# Designing a minibinder against CowN

A cysteine at the very end of the chain marks the binding site on the N(2)-fixation sustaining protein CowN from Chromatiaceae. Beside it lies a helical surface that mixes hydrophobic and charged side chains, approached here by a 64-residue, three-helix minibinder. All structures and binding effects below are computed predictions, not laboratory findings.

Target sequence: MNETTHTNDRYVSFVDIDCESRVDGCIERIRACIEHNTNPSPLHDYVATKLAETEARGQDGLYLIGSQVNVLRELFEHHDDDAGLHLLECIELECC

Starting binder: SAMERRFRFMYAYVDGLVGVSEETRRRIRRALRELIAEALRKGSEEAAREAWRELKEYVARVLQ

Binder helix 1 supplies most of the initial contacts, while helix 3 reaches target E92. Mutations always refer to the binder, and CowN residues are marked as the target's. Each mutant is built on and compared with the incumbent, the best design so far.

## Mutant 1

In R6→S + D15→E + R29→L + K56→R, the original R6 hydrogen-bonds to the backbone of target C96, D15 hydrogen-bonds to target Y63, and K56 forms a salt bridge with target E92. R29 has no regular partner on CowN.

Relative to the incumbent, these mutations make the predicted interaction much weaker. The binder cannot be placed reliably, so the cause is uncertain, though serine may be too short to replace arginine.

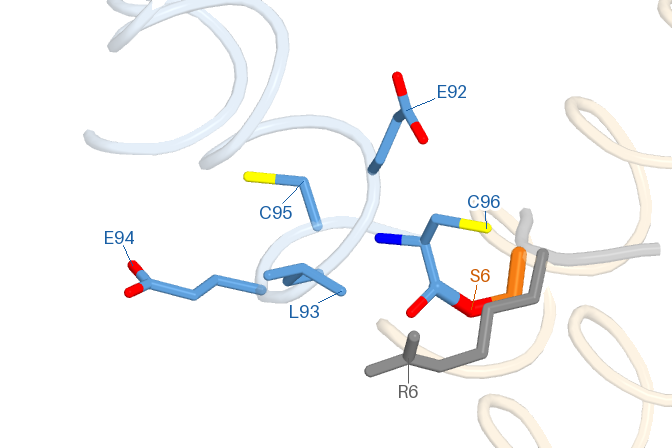
R6→S near target E92 to C96, with the old side chain gray, the new one orange and target residues blue. Only one of the repeated predictions is pictured each time, with dashes for its possible hydrogen bonds; the text follows the consensus of the predictions, so the two can differ.

## Mutant 2

Of R6→Q + F7→L + R27→E + Y58→F, only the first alters an interface residue, the arginine bonded to target C96.

The binder bearing them underperforms the incumbent in prediction. Q6 still rests against target C96 but loses the hydrogen bond, while binder W52 gains one to target E92. The loss plausibly outweighs the gain.

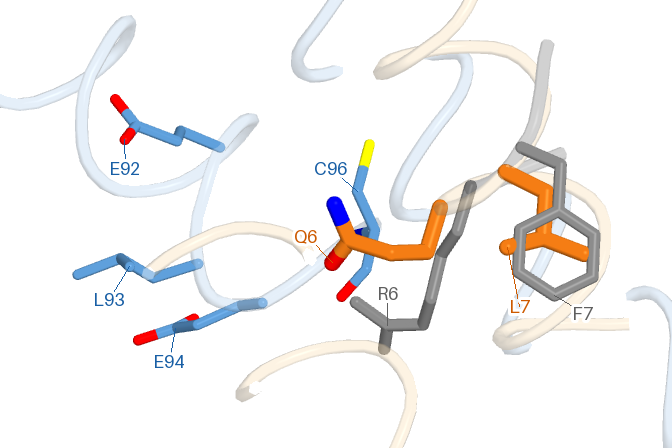
R6→Q + F7→L beside target E92, L93, E94 and C96.

## Mutant 3

R6→V + D15→W replaces the hydrogen-bond partners of target C96 and Y63.

The pair seems to diminish predicted affinity sharply, and no dependable binding geometry emerges. Valine's side chain cannot hydrogen-bond and tryptophan is far bulkier than aspartate, so either could be responsible.

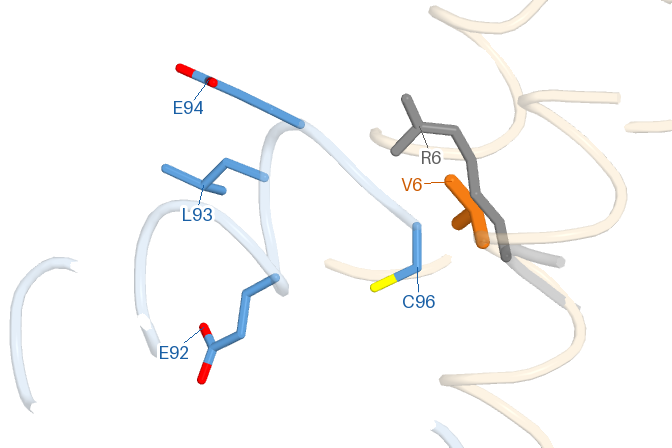
R6→V overlaid on the earlier design's pose, near target E92, L93, E94 and C96.

## Mutant 4

F9→Y + Y13→T changes the middle of helix 1. F9 nestles among target L62, I65, G66, E92 and C96, and Y13 covers target V69.

Once these mutations are made, the modelled interaction is severely undermined, and the binder's position becomes uncertain. The added hydroxyl at position 9 may be costly to bury, and threonine may leave target V69 uncovered.

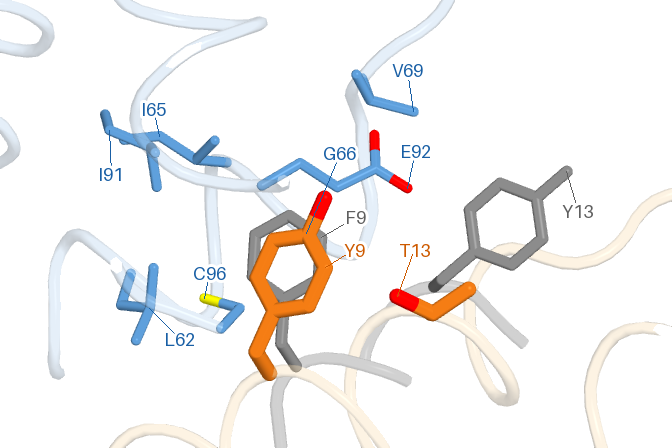
F9→Y + Y13→T among target L62, I65, G66, V69, E92 and C96.

## Mutant 5

The mutations are R6→N + A12→L + V18→L + R49→I. R6 holds target C96, and A12 sits against target Y63, G66 and S67. V18 and R49 only graze target Y46 and L93, respectively.

What the set produces is much weaker predicted binding, without a trustworthy arrangement of the chains. Alanine facing glycine lets helices approach closely, so leucine could wedge them apart, though losing R6 may also matter.

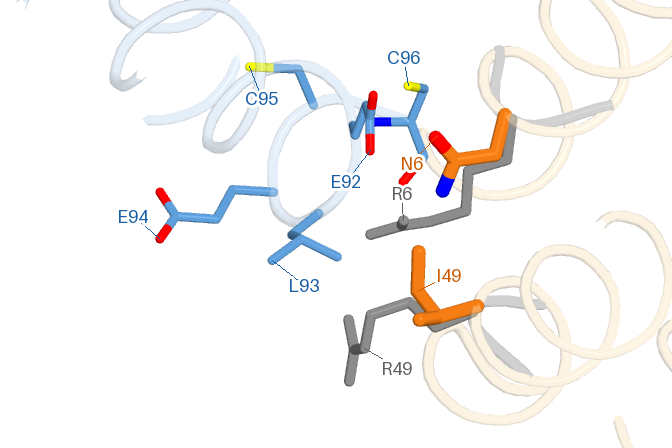
R6→N + R49→I overlaid on the earlier design's pose, near target E92 to C96.

## Mutant 6

Y13→S + W52→V exchanges the aromatic rings lying against target V69 and E92 for small side chains.

Compared with the incumbent, this makes the computed interaction far weaker. The new contacts cannot be read with confidence, but lost packing surface is a reasonable explanation.

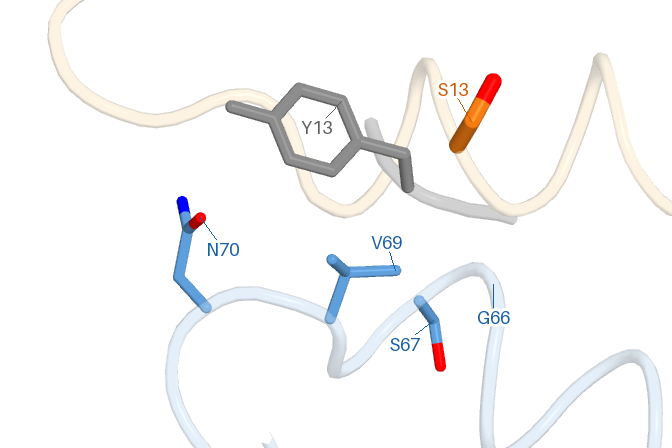
Y13→S beside target G66, S67, V69 and N70.

## Mutant 7

L17→F + V18→E alters the loop after helix 1. L17 makes no lasting contact with CowN, and V18 just brushes target Y46.

The binder bearing this pair is predicted to outperform the incumbent, and both mutations are kept. E18 lies against target Y46, hydrogen-bonds to it and forms a salt bridge with target K50. Binder W52 also gains a hydrogen bond to target E92. Since F17 stays off the interface, the likelier contributor is the glutamate, whose carboxylate suits both a tyrosine hydroxyl and a lysine's positive charge.

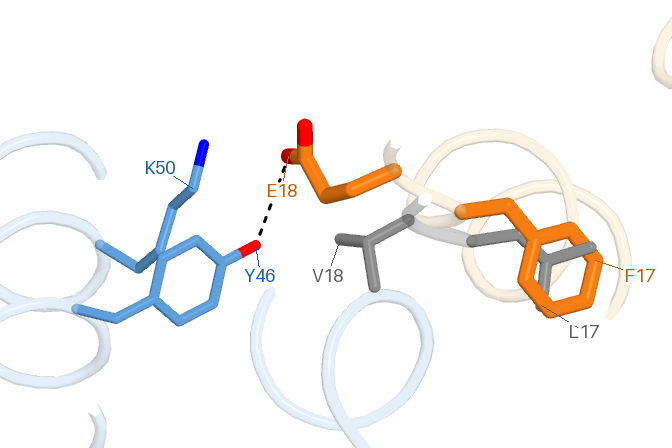
V18→E + L17→F with target Y46 and K50.

## Mutant 8

E18→T + L35→F + K56→R + L63→V changes the new partner of target Y46 and K50, along with the lysine paired with target E92. L35 and L63 lie outside the interface.

The combination seems to diminish computed affinity greatly, leaving the docking unresolved. Threonine lacks glutamate's reach and charge, which may explain part of the loss.

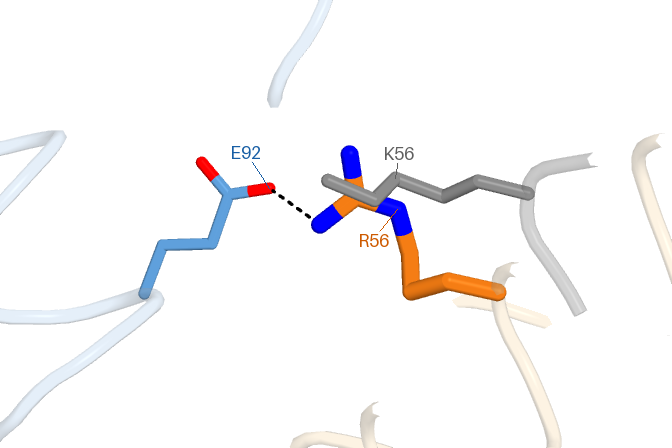
K56→R beside target E92.

## Mutant 9

Next is R6→K + R25→Y + W52→Y + V59→A. In the incumbent, R6 hydrogen-bonds to the backbone of target E92, L93 and C96, while W52 touches and hydrogen-bonds to target E92. R25 and V59 do not consistently meet CowN.

Once these mutations are made, the predicted interaction is strengthened, and all four carry forward. K6 bonds to the backbone of target E92, and Y52 reproduces the tryptophan's contacts. However, position 6 has fewer partners, and hydrogen bonds disappear between binder R5 and target C95 and between binder D15 and target Y63. The contacts do not explain the gain.

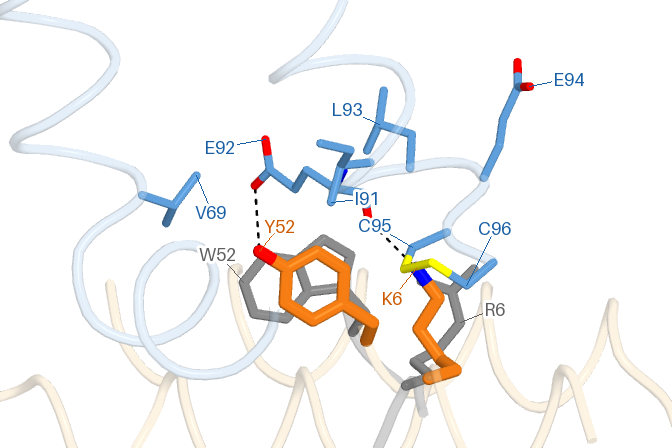
R6→K + W52→Y with target V69 and I91 to C96.

## Mutant 10

A2→F + R8→V + A12→L + Y13→M runs along helix 1. A2 skims target C96, R8 forms a salt bridge with target D60, A12 meets target Y63, G66 and S67, and Y13 covers target V69.

What this produces is far weaker modelled binding, with no settled placement. Crowding by L12 is again possible, but the lost salt bridge and aromatic ring are also candidates.

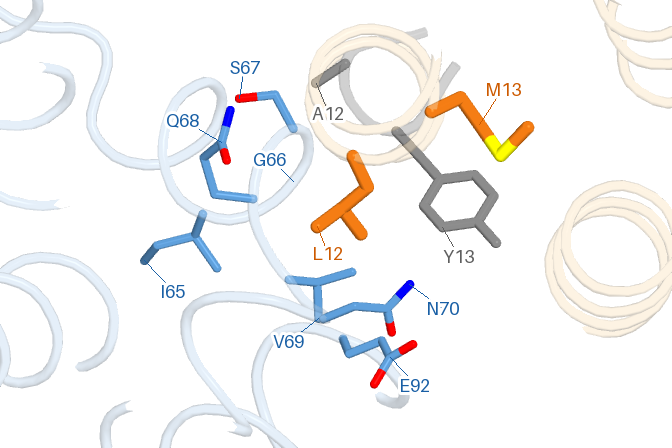
Y13→M + A12→L overlaid on the earlier design's pose, near target I65 to N70 and E92.

## Mutant 11

L40→R + V62→I changes residues in helices 2 and 3, neither in sustained contact with CowN.

Relative to the incumbent, the pair makes the predicted interaction stronger, and both mutations are retained. The new side chains also stay off the target, although binder D15 regains its hydrogen bond to target Y63. An indirect effect through the helical bundle is possible.

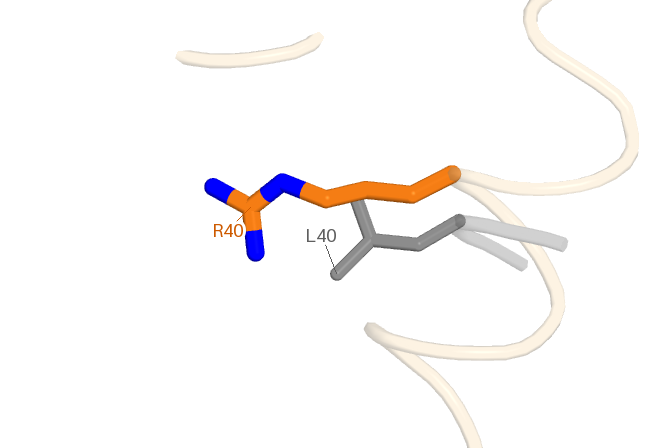
L40→R, with no target residue close enough to draw.

## Mutant 12

In K6→Y + A12→E, the outgoing lysine now hydrogen-bonds to the backbone of target E92 and C96, and the alanine fits against target Y63 and G66.

The binder bearing these mutations falls far below the incumbent in prediction, and its orientation is unclear. Glutamate may force a charge into a tight space, while tyrosine may replace lysine's backbone bonds poorly.

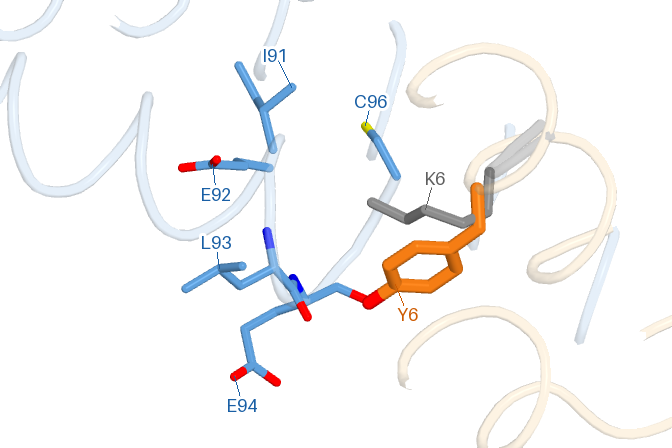
K6→Y overlaid on the earlier design's pose, near target I91 to E94 and C96.

## Mutant 13

E18→T + K42→R replaces the loop partner of target Y46 and K50, plus a helix 2 lysine outside the interface.

The pair seems to diminish predicted affinity steeply. Neither T18 nor R42 holds on to CowN, and binder D15 stops nestling against target Y63. Because K42→R is conservative and makes no persistent contact, losing the glutamate's hydrogen bond and salt bridge is the likeliest cause.

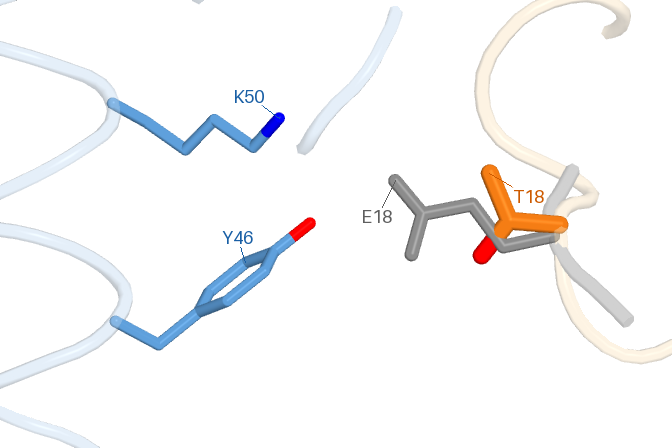
E18→T with target Y46 and K50.

## Mutant 14

The mutations are Y13→L + D15→F + R49→H + K56→R. Y13 and D15 engage target V69 and Y63, respectively, and R49 lightly brushes target L93 and E94. K56 pairs with target E92 but sits near the like charge of target R73.

With these made, the computed interaction is heavily undermined, and no credible complex results. K56→R also appears in mutants 1 and 8, but always alongside other interface changes, so its share is unknown.

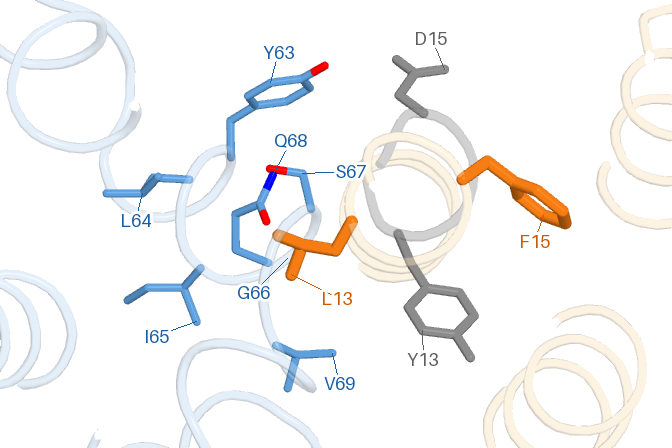
Y13→L + D15→F overlaid on the earlier design's pose, near target Y63 to V69.

## Mutant 15

Y52→F + L63→V alters helix 3. Y52 hydrogen-bonds to target E92 and leans on target E92 and L93, whereas binder L63 has no stable contact.

What the pair produces is much weaker predicted binding, with the geometry left in doubt. Tryptophan and tyrosine can both donate a side-chain hydrogen bond and phenylalanine cannot, which suggests that a donor matters here. Still, L63→V, shared with mutant 8, could disturb the binder's fold.

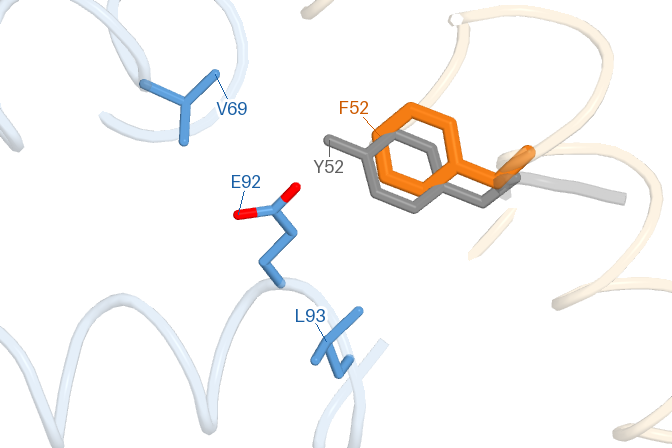
Y52→F beside target V69, E92 and L93.

## Mutant 16

F9→Y + A12→L + E18→W + K56→E spans the interface. F9 contacts target L62, I65, G66 and E92, and A12 contacts target Y63 and G66. E18 engages target Y46 and K50, and K56 pairs with target E92.

Against the incumbent, the set makes the modelled interaction far weaker, and the binder finds no convincing position. Both salt bridges are presumably lost, and E56 could repel target E92, on top of any crowding along helix 1.

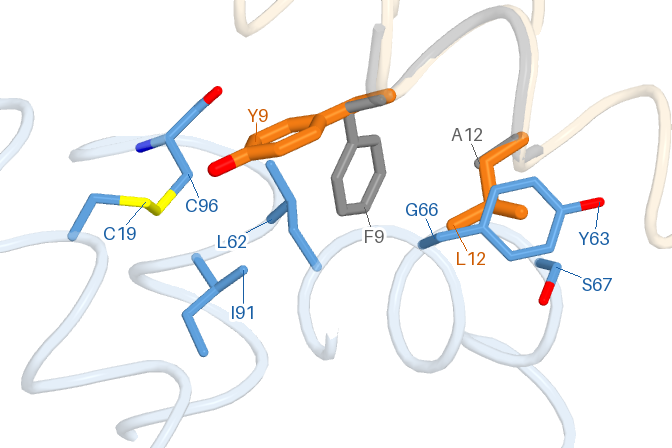
F9→Y + A12→L overlaid on the earlier design's pose, near target C19, L62, Y63, G66 and C96.

## Mutant 17

K6→Y + A59→V removes the lysine bonded to the backbone of target E92 and C96, and restores the starting valine at a position off the interface.

The binder bearing both is predicted to underperform the incumbent by a wide margin, with no reliable contacts to inspect. Together with mutant 12, this casts suspicion on Y6, although neither mutant isolates it.

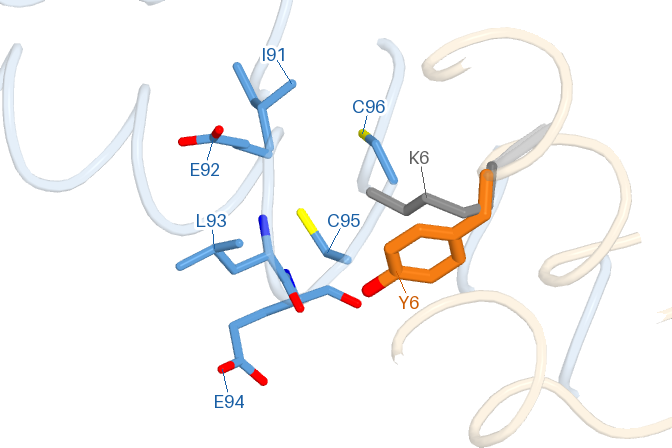
K6→Y overlaid on the earlier design's pose, near target I91 to C96.

## Mutant 18

In R5→H + K6→P + D15→M + E18→T, the original R5 forms a salt bridge with target D16 and touches target C19. K6 bonds to target E92 and C96, D15 to target Y63, and E18 to target Y46 and K50.

These mutations seem to diminish expected affinity drastically, and the bound arrangement is undetermined. Several polar links are probably lost together, and proline may distort helix 1.

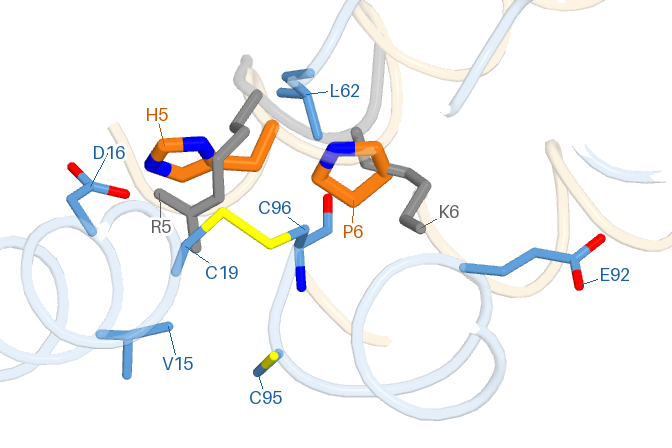
R5→H + K6→P overlaid on the earlier design's pose, near target D16, C19, E92 and C96.

## The best design

Mutant 11 is the best design overall, with a confidently modelled interface and a far better predicted standing than the starting binder. It carries R6→K + L17→F + V18→E + R25→Y + L40→R + W52→Y + V59→A + V62→I.

Final sequence: SAMERKFRFMYAYVDGFEGVSEETYRRIRRALRELIAEARRKGSEEAAREAYRELKEYAARILQ

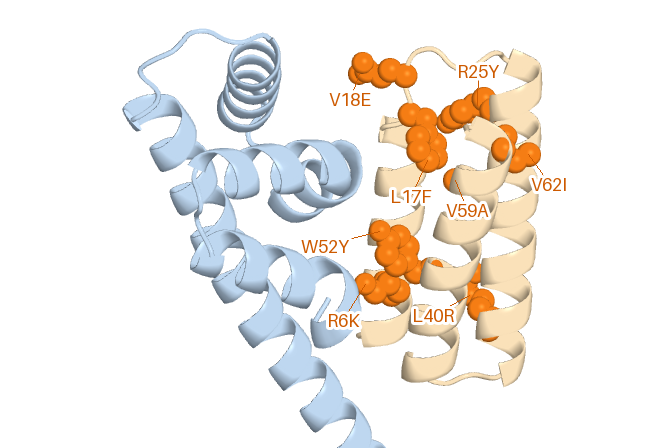
The final complex, with CowN pale blue, the binder pale orange and side chains that differ from the start as orange spheres.

## What CowN wants from a binder

The predictions favor a close-fitting hydrophobic center on binder helix 1: phenylalanine at position 9 against target L62, I65 and G66, a small residue at 12 against target Y63 and G66, and an aromatic ring at 13 over target V69.

Around that center, they favor complementary polar groups. Binder R5 pairs with target D16, lysine or arginine at 6 reaches the target's C-terminal backbone, and binder D15 hydrogen-bonds to target Y63. Glutamate at loop position 18, meeting target Y46 and K50, has the clearest support. Target E92 is matched by an aromatic hydrogen-bond donor at binder position 52 and lysine at 56.

Every mutant combines mutations, so individual preferences remain inferences. With that caution, the predictions argue against tyrosine at 9, bulk at 12, nonaromatic residues at 13, uncharged residues at 6, loss of the donor at 52, and replacement of binder D15, E18 or K56.